Biochemist: The target is a DUF3846 domain-containing protein from Kocuria. Its site combines a helical stretch, the adjoining loops and the end of the chain.

Target sequence: MATITALFVPADATAEPELRELERSTTLDALQAAVGGYVEVVHLPGVKADMFINEEGKLCGKACNVRATTLAGMLYSGLGLGDYIAGDAVITGAPDEDGDATGLDPLQVHELTGALQQI

Starting minibinder, 80 residues: SATHRLNRGLFLTAAAFMGIKKERGQLTKKEIKELEKLYKKLTKLSDNPNSDTKEFAKTGEKFAKILNLDHLTSFFKKLQ

Predicted starting complex, target first:
């Protein structure tokens, strides 16, 4: 059973970010479960990765994810000024040629966890 | 630079709180006026990767302080 590596960044600042192994065949279901609804993508070009968040997070009153918002800014996301990451976030590699999310490789993991440690 | 990236992330986060506090009516007209001045300056500093990172951090500190964001204020101070 093939898996991909993803990085979970909870909005709760007292909870540690964690690496998760997601089954490739059910990745979308896992991403939706982790963020609590349908997903929206925030690109992280500085690390060639994608961040998944709840597409209705602000409407549902989810808290600003300070670590995810700061990380997005550090990694040159197209997130507009005054916009923010609402709720829990999950980071994967950029999509493959079929449009499927890919796993984070060891370099991406190193860069993401290193950036989070600066926050 | 690593410092510019961190200033950028902290600014994006502080700008998010400005938006939230404005929406909730938690900022006076005077505070909004001063924040808008700093916002314009921070945007220029953020958009230029070669900007002076200490000026970026000093300006960010003022912005975060008006927003009463103690944690972000402290972060910006560390980058000076």
């Amino acid at each position: 059973m093939a898996t991909i590596t993803a990085l979970f960044v909870p909005a709760d600042a007292t909870a540690e970010p964690e690496l998760r192994e997601l089954e490739r065949s059910t990745t979308l279901d896992a991403l939706q479960a982790a963020v609590g609804g349908y997903v929206e993508v925030v690109h992280l070009p500085g690390v060639k990765a994608d961040m998944f968040i709840n597409e209705e997070g602000k409407l549902c009153g989810k808290a600003c994810n300070v670590r995810a918002t700061t990380l997005a800014g550090m990694l040159y996301s197209g997130l507009g000024l005054g916009d923010y990451i609402a709720g829990d976030a999950v980071i994967t590699g950029a999509p493959d040629e079929d449009g499927d999310a890919t796993g984070l490789d060891p370099l991406q993991v190193h860069e993401l966890t290193g950036a989070l440690q600066q926050i | 630079s690593a410092t510019h990236r961190l200033n950028r992330g902290l600014f994006l986060t502080a700008a998010a709180f400005m938006g939230i506090k404005k929406e909730r009516g938690q900022l006076t007209k005077k505070e909004i006026k001063e924040l808008e001045k700093l916002y314009k300056k921070l945007t220029k500093l953020s958009d230029n990767p070669n900007s002076d990172t200490k000026e970026f951090a000093k300006t960010g500190e003022k912005f975060a302080k008006i927003l009463n964001l103690d944690h972000l204020t402290s972060f910006f101070k560390k980058l000076q």

How do they meet?

Structural biologist: The binder's first helix lies against target Thr70, Gly73 and Met74, reaching loop residues Cys64, Tyr76, Leu81 and Tyr84. Its second helix touches target Leu81, and its fourth meets target Ile119. All structures and binding effects here are computed, and none has been tested experimentally.

Biochemist: What does the first step, p.Leu12Tyr in the first helix, do?

Structural biologist: Predicted binding is much stronger, and this becomes the working design. Leucine rests against target Thr69, Leu79 and Leu81, whereas tyrosine keeps Leu81 and lies over Gly73. Covering the backbone that glycine leaves exposed may help, though the contacts don't fully explain so large a gain.

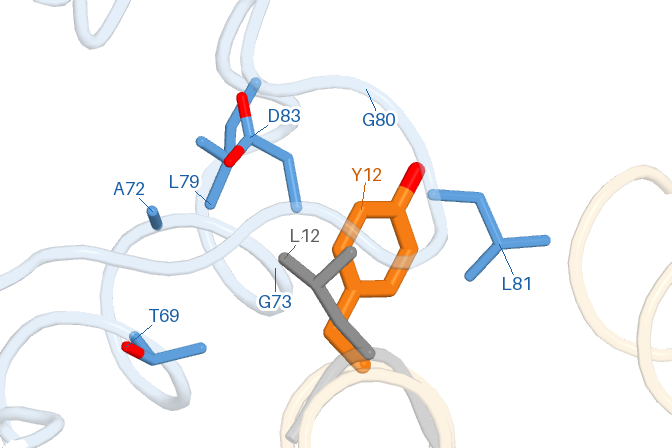
The p.Leu12Tyr swap near target Thr69, Gly73, Leu79 and Leu81, with the old side chain gray, the new one orange and target residues blue. These views use one predicted model apiece and draw its polar contacts as dashes; some don't hold up in repeat predictions, and the text doesn't count them.

Biochemist: And p.Phe75Ile, in the fourth helix?

Structural biologist: The modelled interface improves greatly, so this swap joins the working design. Both side chains touch target Ile119, but binder His71 now hydrogen-bonds to that residue's backbone. The smaller isoleucine may let the helix settle closer.

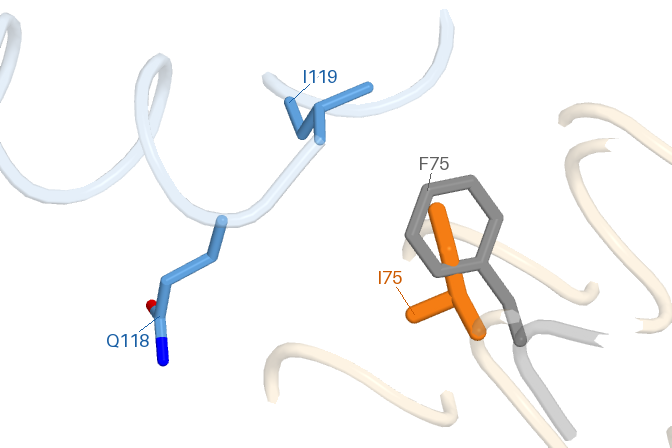
The p.Phe75Ile swap beside target Gln118 and Ile119.

Biochemist: What about p.Arg5Ile, early in the first helix?

Structural biologist: Predicted binding is about the same, and Arg5 stays. Either residue leans on target Met74, suggesting that this contact needs only the hydrocarbon part of arginine.

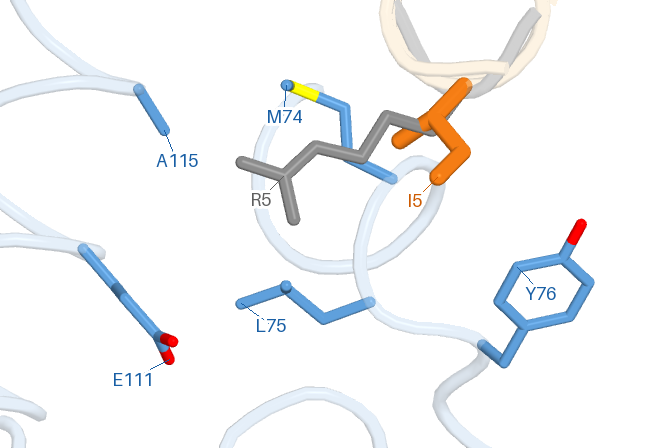
The p.Arg5Ile swap near target Met74 and Tyr76.

Biochemist: One turn along, what comes of p.Gly9Leu?

Structural biologist: It makes a far poorer predicted binder and is dropped. Gly9 only grazes target Thr70, Gly73 and Met74. Leucine meets target Met74, Gln118 and Ile119, with the binder sitting differently. The original arrangement probably leaves no room for such a side chain.

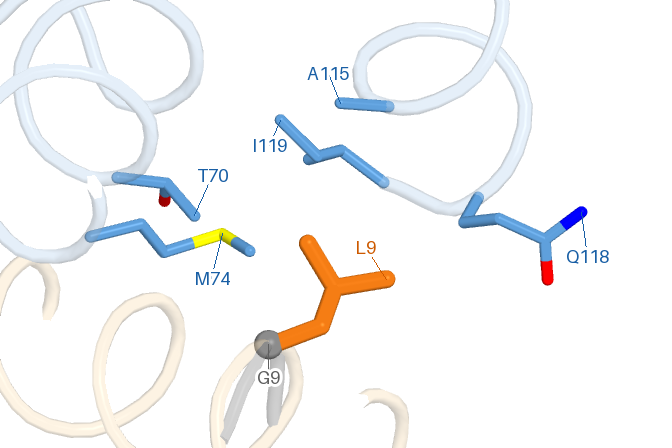
The p.Gly9Leu swap near target Met74, Gln118 and Ile119, with the old binder laid onto the new pose.

Biochemist: How does p.Tyr12Gln compare?

Structural biologist: The modelled interaction holds roughly level, so Tyr12 remains. Glutamine keeps target Gly73, trades Leu81 for Leu79, and hydrogen-bonds to the backbone of Gly80 and Asp83. Those bonds to the loop may offset the lost ring packing.

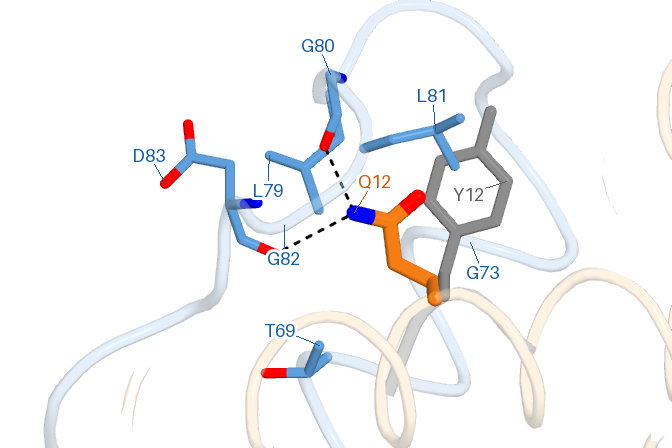
The p.Tyr12Gln swap among target Gly73, Leu79, Gly80 and Asp83.

Biochemist: Farther down the first helix, what does p.Phe17Leu do?

Structural biologist: It changes predicted binding little, and Phe17 is retained. The ring touches target Cys64 and Val66, while leucine reaches only Cys64, so the Val66 contact seems dispensable.

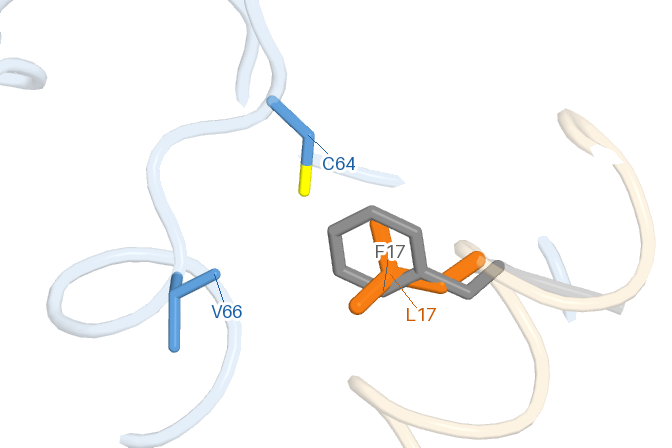
The p.Phe17Leu swap beside target Cys64 and Val66.

Biochemist: And p.Ile20Trp, on the same helix?

Structural biologist: The modelled interface deteriorates sharply, so Ile20 stays. Isoleucine rests on target Tyr84. Tryptophan keeps that contact, adds a hydrogen bond to it and reaches target Cys64. New contacts appear elsewhere too, but binder Phe11 and Tyr39 lose target Leu81, and binder Thr13 loses target Val66. The bulky ring may shift the binder away from more valuable packing.

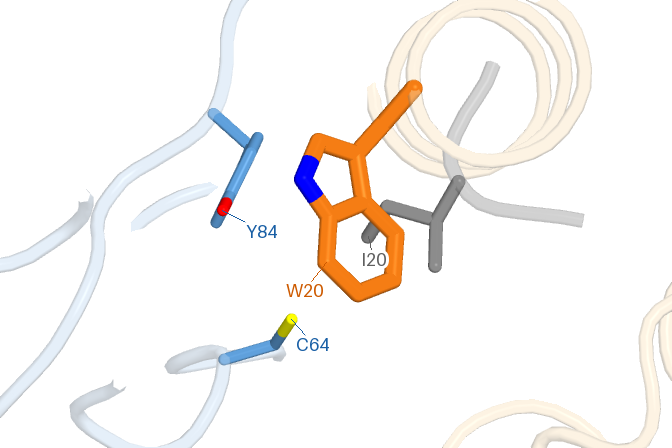
The p.Ile20Trp swap beside target Cys64 and Tyr84.

Biochemist: What happens with p.Thr73Val, in the fourth helix?

Structural biologist: Predicted binding is essentially unchanged, and the working design stands. Neither threonine nor the similarly shaped valine makes lasting contact with the target.

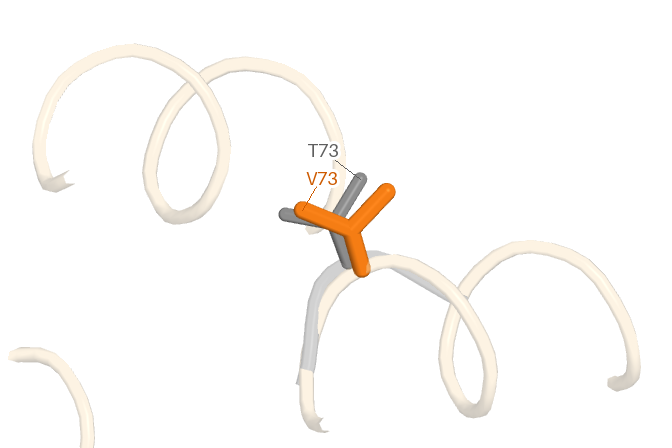
The p.Thr73Val swap, with no target residue close enough to draw.

Biochemist: What does the step p.Tyr12Ile give?

Structural biologist: A comparable predicted binder, so tyrosine is kept. Isoleucine touches target Gly73 but loses Leu81, while binder Leu10 picks up target Thr70. An aromatic ring appears optional here.

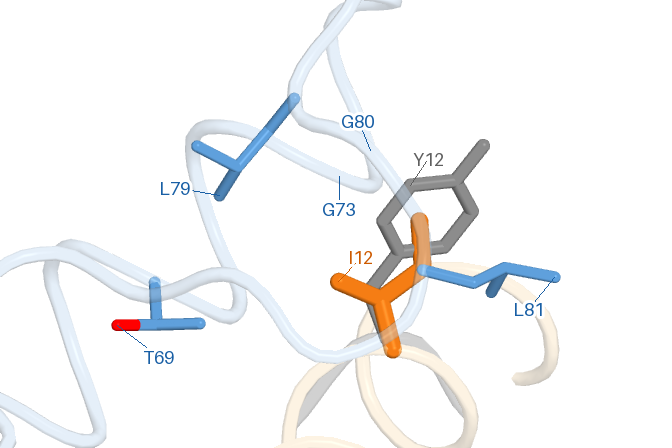
The p.Tyr12Ile swap near target Gly73 and Leu81.

Biochemist: How about p.Phe17Val?

Structural biologist: The modelled interaction is about as strong, and Phe17 stays. The short valine loses steady contact with target Cys64 and Val66, but binder Thr13 gains a hydrogen bond to the Val66 backbone, which may compensate.

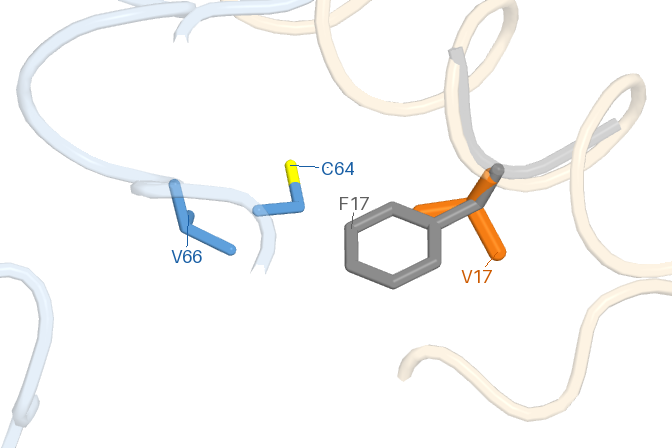
The p.Phe17Val swap near target Cys64 and Val66.

Biochemist: What follows from p.Arg8Ser, in the first helix?

Structural biologist: Predicted binding is weaker, and the swap is set aside. Arginine hydrogen-bonds to the backbone of target Gly73 and lies against Gly73 and Tyr76. Serine holds neither. Binder Leu10 gains target Thr70, but that apparently cannot make up for the vacated patch.

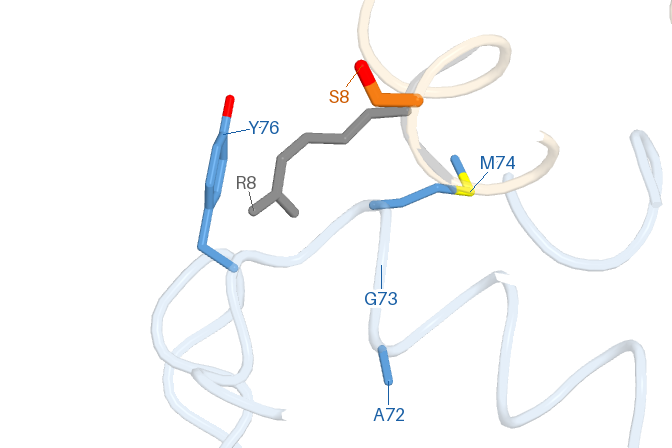
The p.Arg8Ser swap near target Gly73 and Tyr76.

Biochemist: And p.Tyr12Trp?

Structural biologist: The modelled interaction gets weaker, so Tyr12 remains. Tryptophan keeps target Gly73 but exchanges Leu81 for Leu79 and Gly80, while binder Arg5 gains a salt bridge to target Glu111. The larger ring may fit less comfortably against the loop.

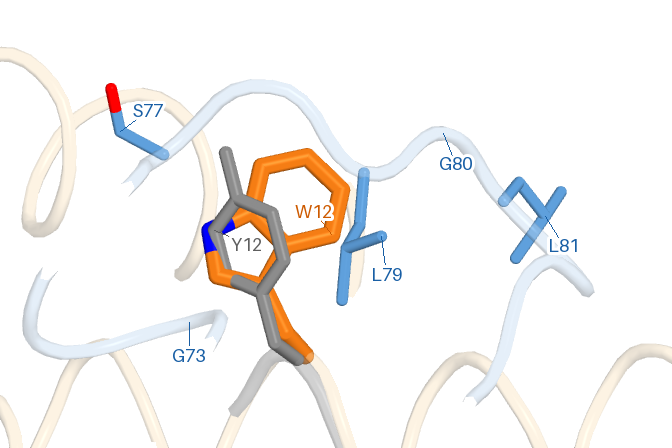
The p.Tyr12Trp swap among target Gly73, Leu79, Gly80 and Leu81.

Biochemist: In the fourth helix, what does p.Leu72Asp do?

Structural biologist: Predicted binding is far weaker, and Leu72 is kept. Leucine only brushes target Val66, and aspartate has no stable target contact. Binder His71 loses its bond to target Ile119, while binder Ala2, Arg5 and Lys78 form hydrogen bonds with target Gln118. A charge in place of leucine may disturb the binder's own packing and reposition this helix.

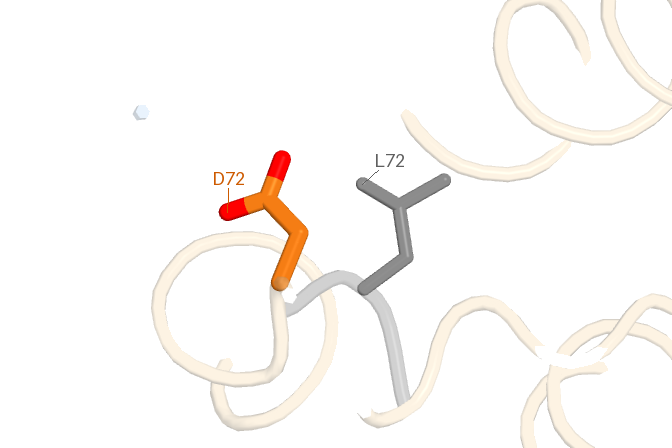
The p.Leu72Asp swap, with the old binder laid onto the new pose and no target residue close enough to draw.

Biochemist: How does p.Arg8Val fare?

Structural biologist: The modelled interface is about as good, and Arg8 stays. Valine just skims target Gly73, giving up arginine's hydrogen bond and Tyr76 contact. However, binder Arg5 now bonds to the backbone of target Gly73 and Met74 and rests on Tyr76. That takeover, absent with serine, may explain the difference.

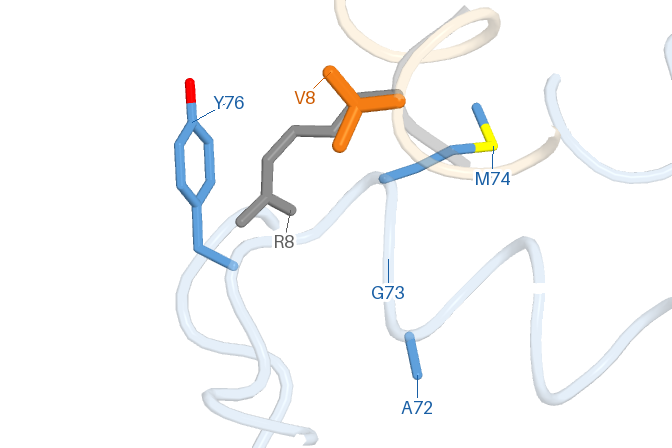
The p.Arg8Val swap near target Gly73, Met74 and Tyr76.

Biochemist: What about p.Gly9Gln?

Structural biologist: This is a much poorer predicted binder, so glycine remains. Gly9 sits lightly against target Thr70, Gly73 and Met74, but with glutamine no reliable bound arrangement emerges. Crowding is plausible, as with leucine, though there are no contacts to confirm it.

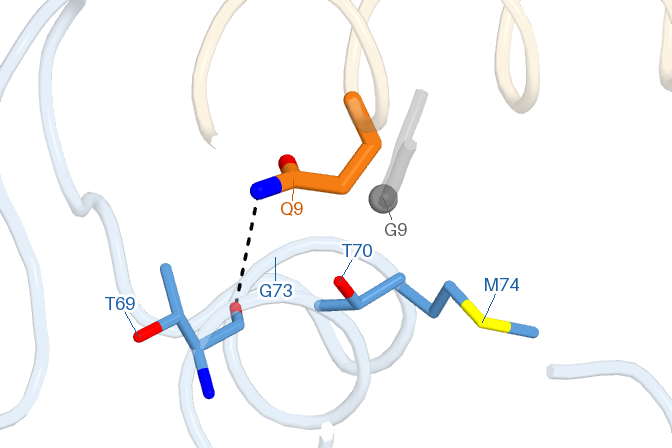
The p.Gly9Gln swap with target Thr70, Gly73 and Met74.

Biochemist: And the step p.Ile20Lys?

Structural biologist: Predicted binding hardly moves, and Ile20 is retained. Contact with target Tyr84 becomes faint, while binder Arg5 gains target Tyr76 and a salt bridge to Glu111. Flexible lysine can presumably bend away where tryptophan cannot.

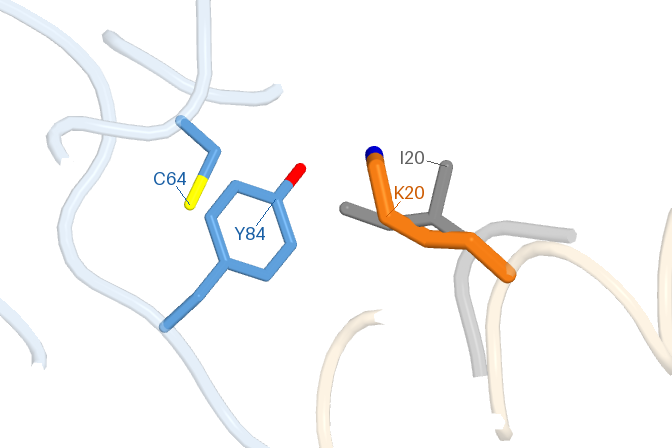
The p.Ile20Lys swap near target Cys64 and Tyr84.

Biochemist: What does p.His4Leu do, near the start of the first helix?

Structural biologist: It leaves the modelled interaction much as it was, and His4 stays. Histidine scarcely reaches target Tyr76 and leucine makes no persistent contact, suggesting a peripheral position.

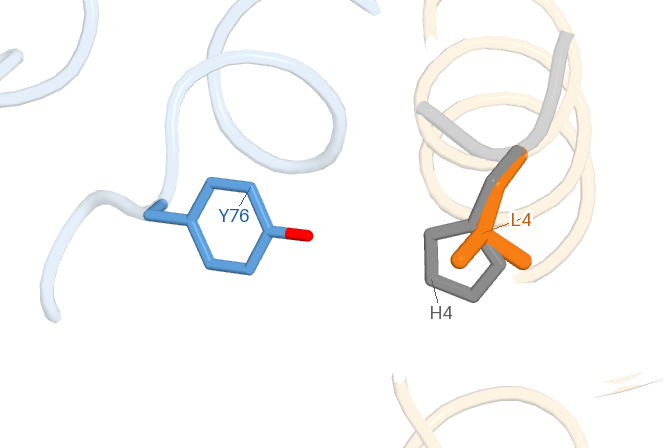
The p.His4Leu swap near target Tyr76.

Biochemist: Which design comes out best overall?

Structural biologist: The one carrying p.Leu12Tyr + p.Phe75Ile, a far better predicted binder than the start, with a confidently modelled interface.

Its sequence: SATHRLNRGLFYTAAAFMGIKKERGQLTKKEIKELEKLYKKLTKLSDNPNSDTKEFAKTGEKFAKILNLDHLTSIFKKLQ

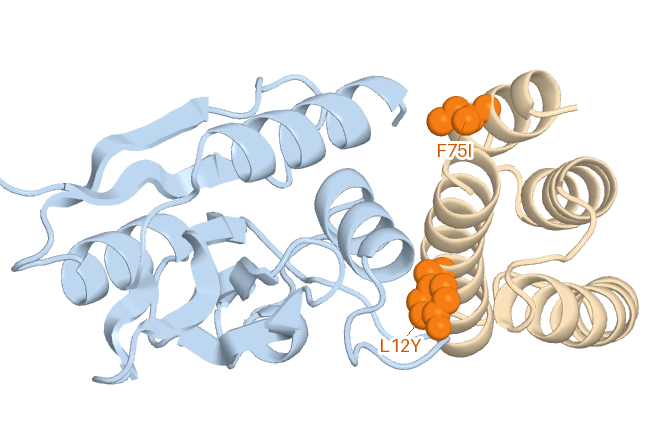
The final complex, with the target pale blue, the binder pale orange and the side chains of p.Leu12Tyr + p.Phe75Ile as orange spheres.

Biochemist: So what does this target want from a binder?

Structural biologist: The predictions favor a first helix lying close against the target, with glycine at binder position 9 and Thr13 hydrogen-bonding to target Thr70. They favor an arginine reaching target Gly73 and Tyr76, from binder position 8 or alternatively 5. At binder position 12, tyrosine, glutamine and isoleucine serve similarly, while leucine and tryptophan fall short of tyrosine.

In the fourth helix, they favor binder Ile75 against target Ile119, His71 bonding to its backbone, and hydrophobic Leu72. Binder Phe11, Tyr39 and Thr43 surround target Leu81, though no swap tests them directly. Binder positions 4, 5, 17 and 73 tolerate the swaps tried, and position 20 accepts isoleucine or lysine.

The predictions disfavor leucine or glutamine at binder position 9, tryptophan at 12 or 20, serine at 8 and aspartate at 72, even where these bring new contacts.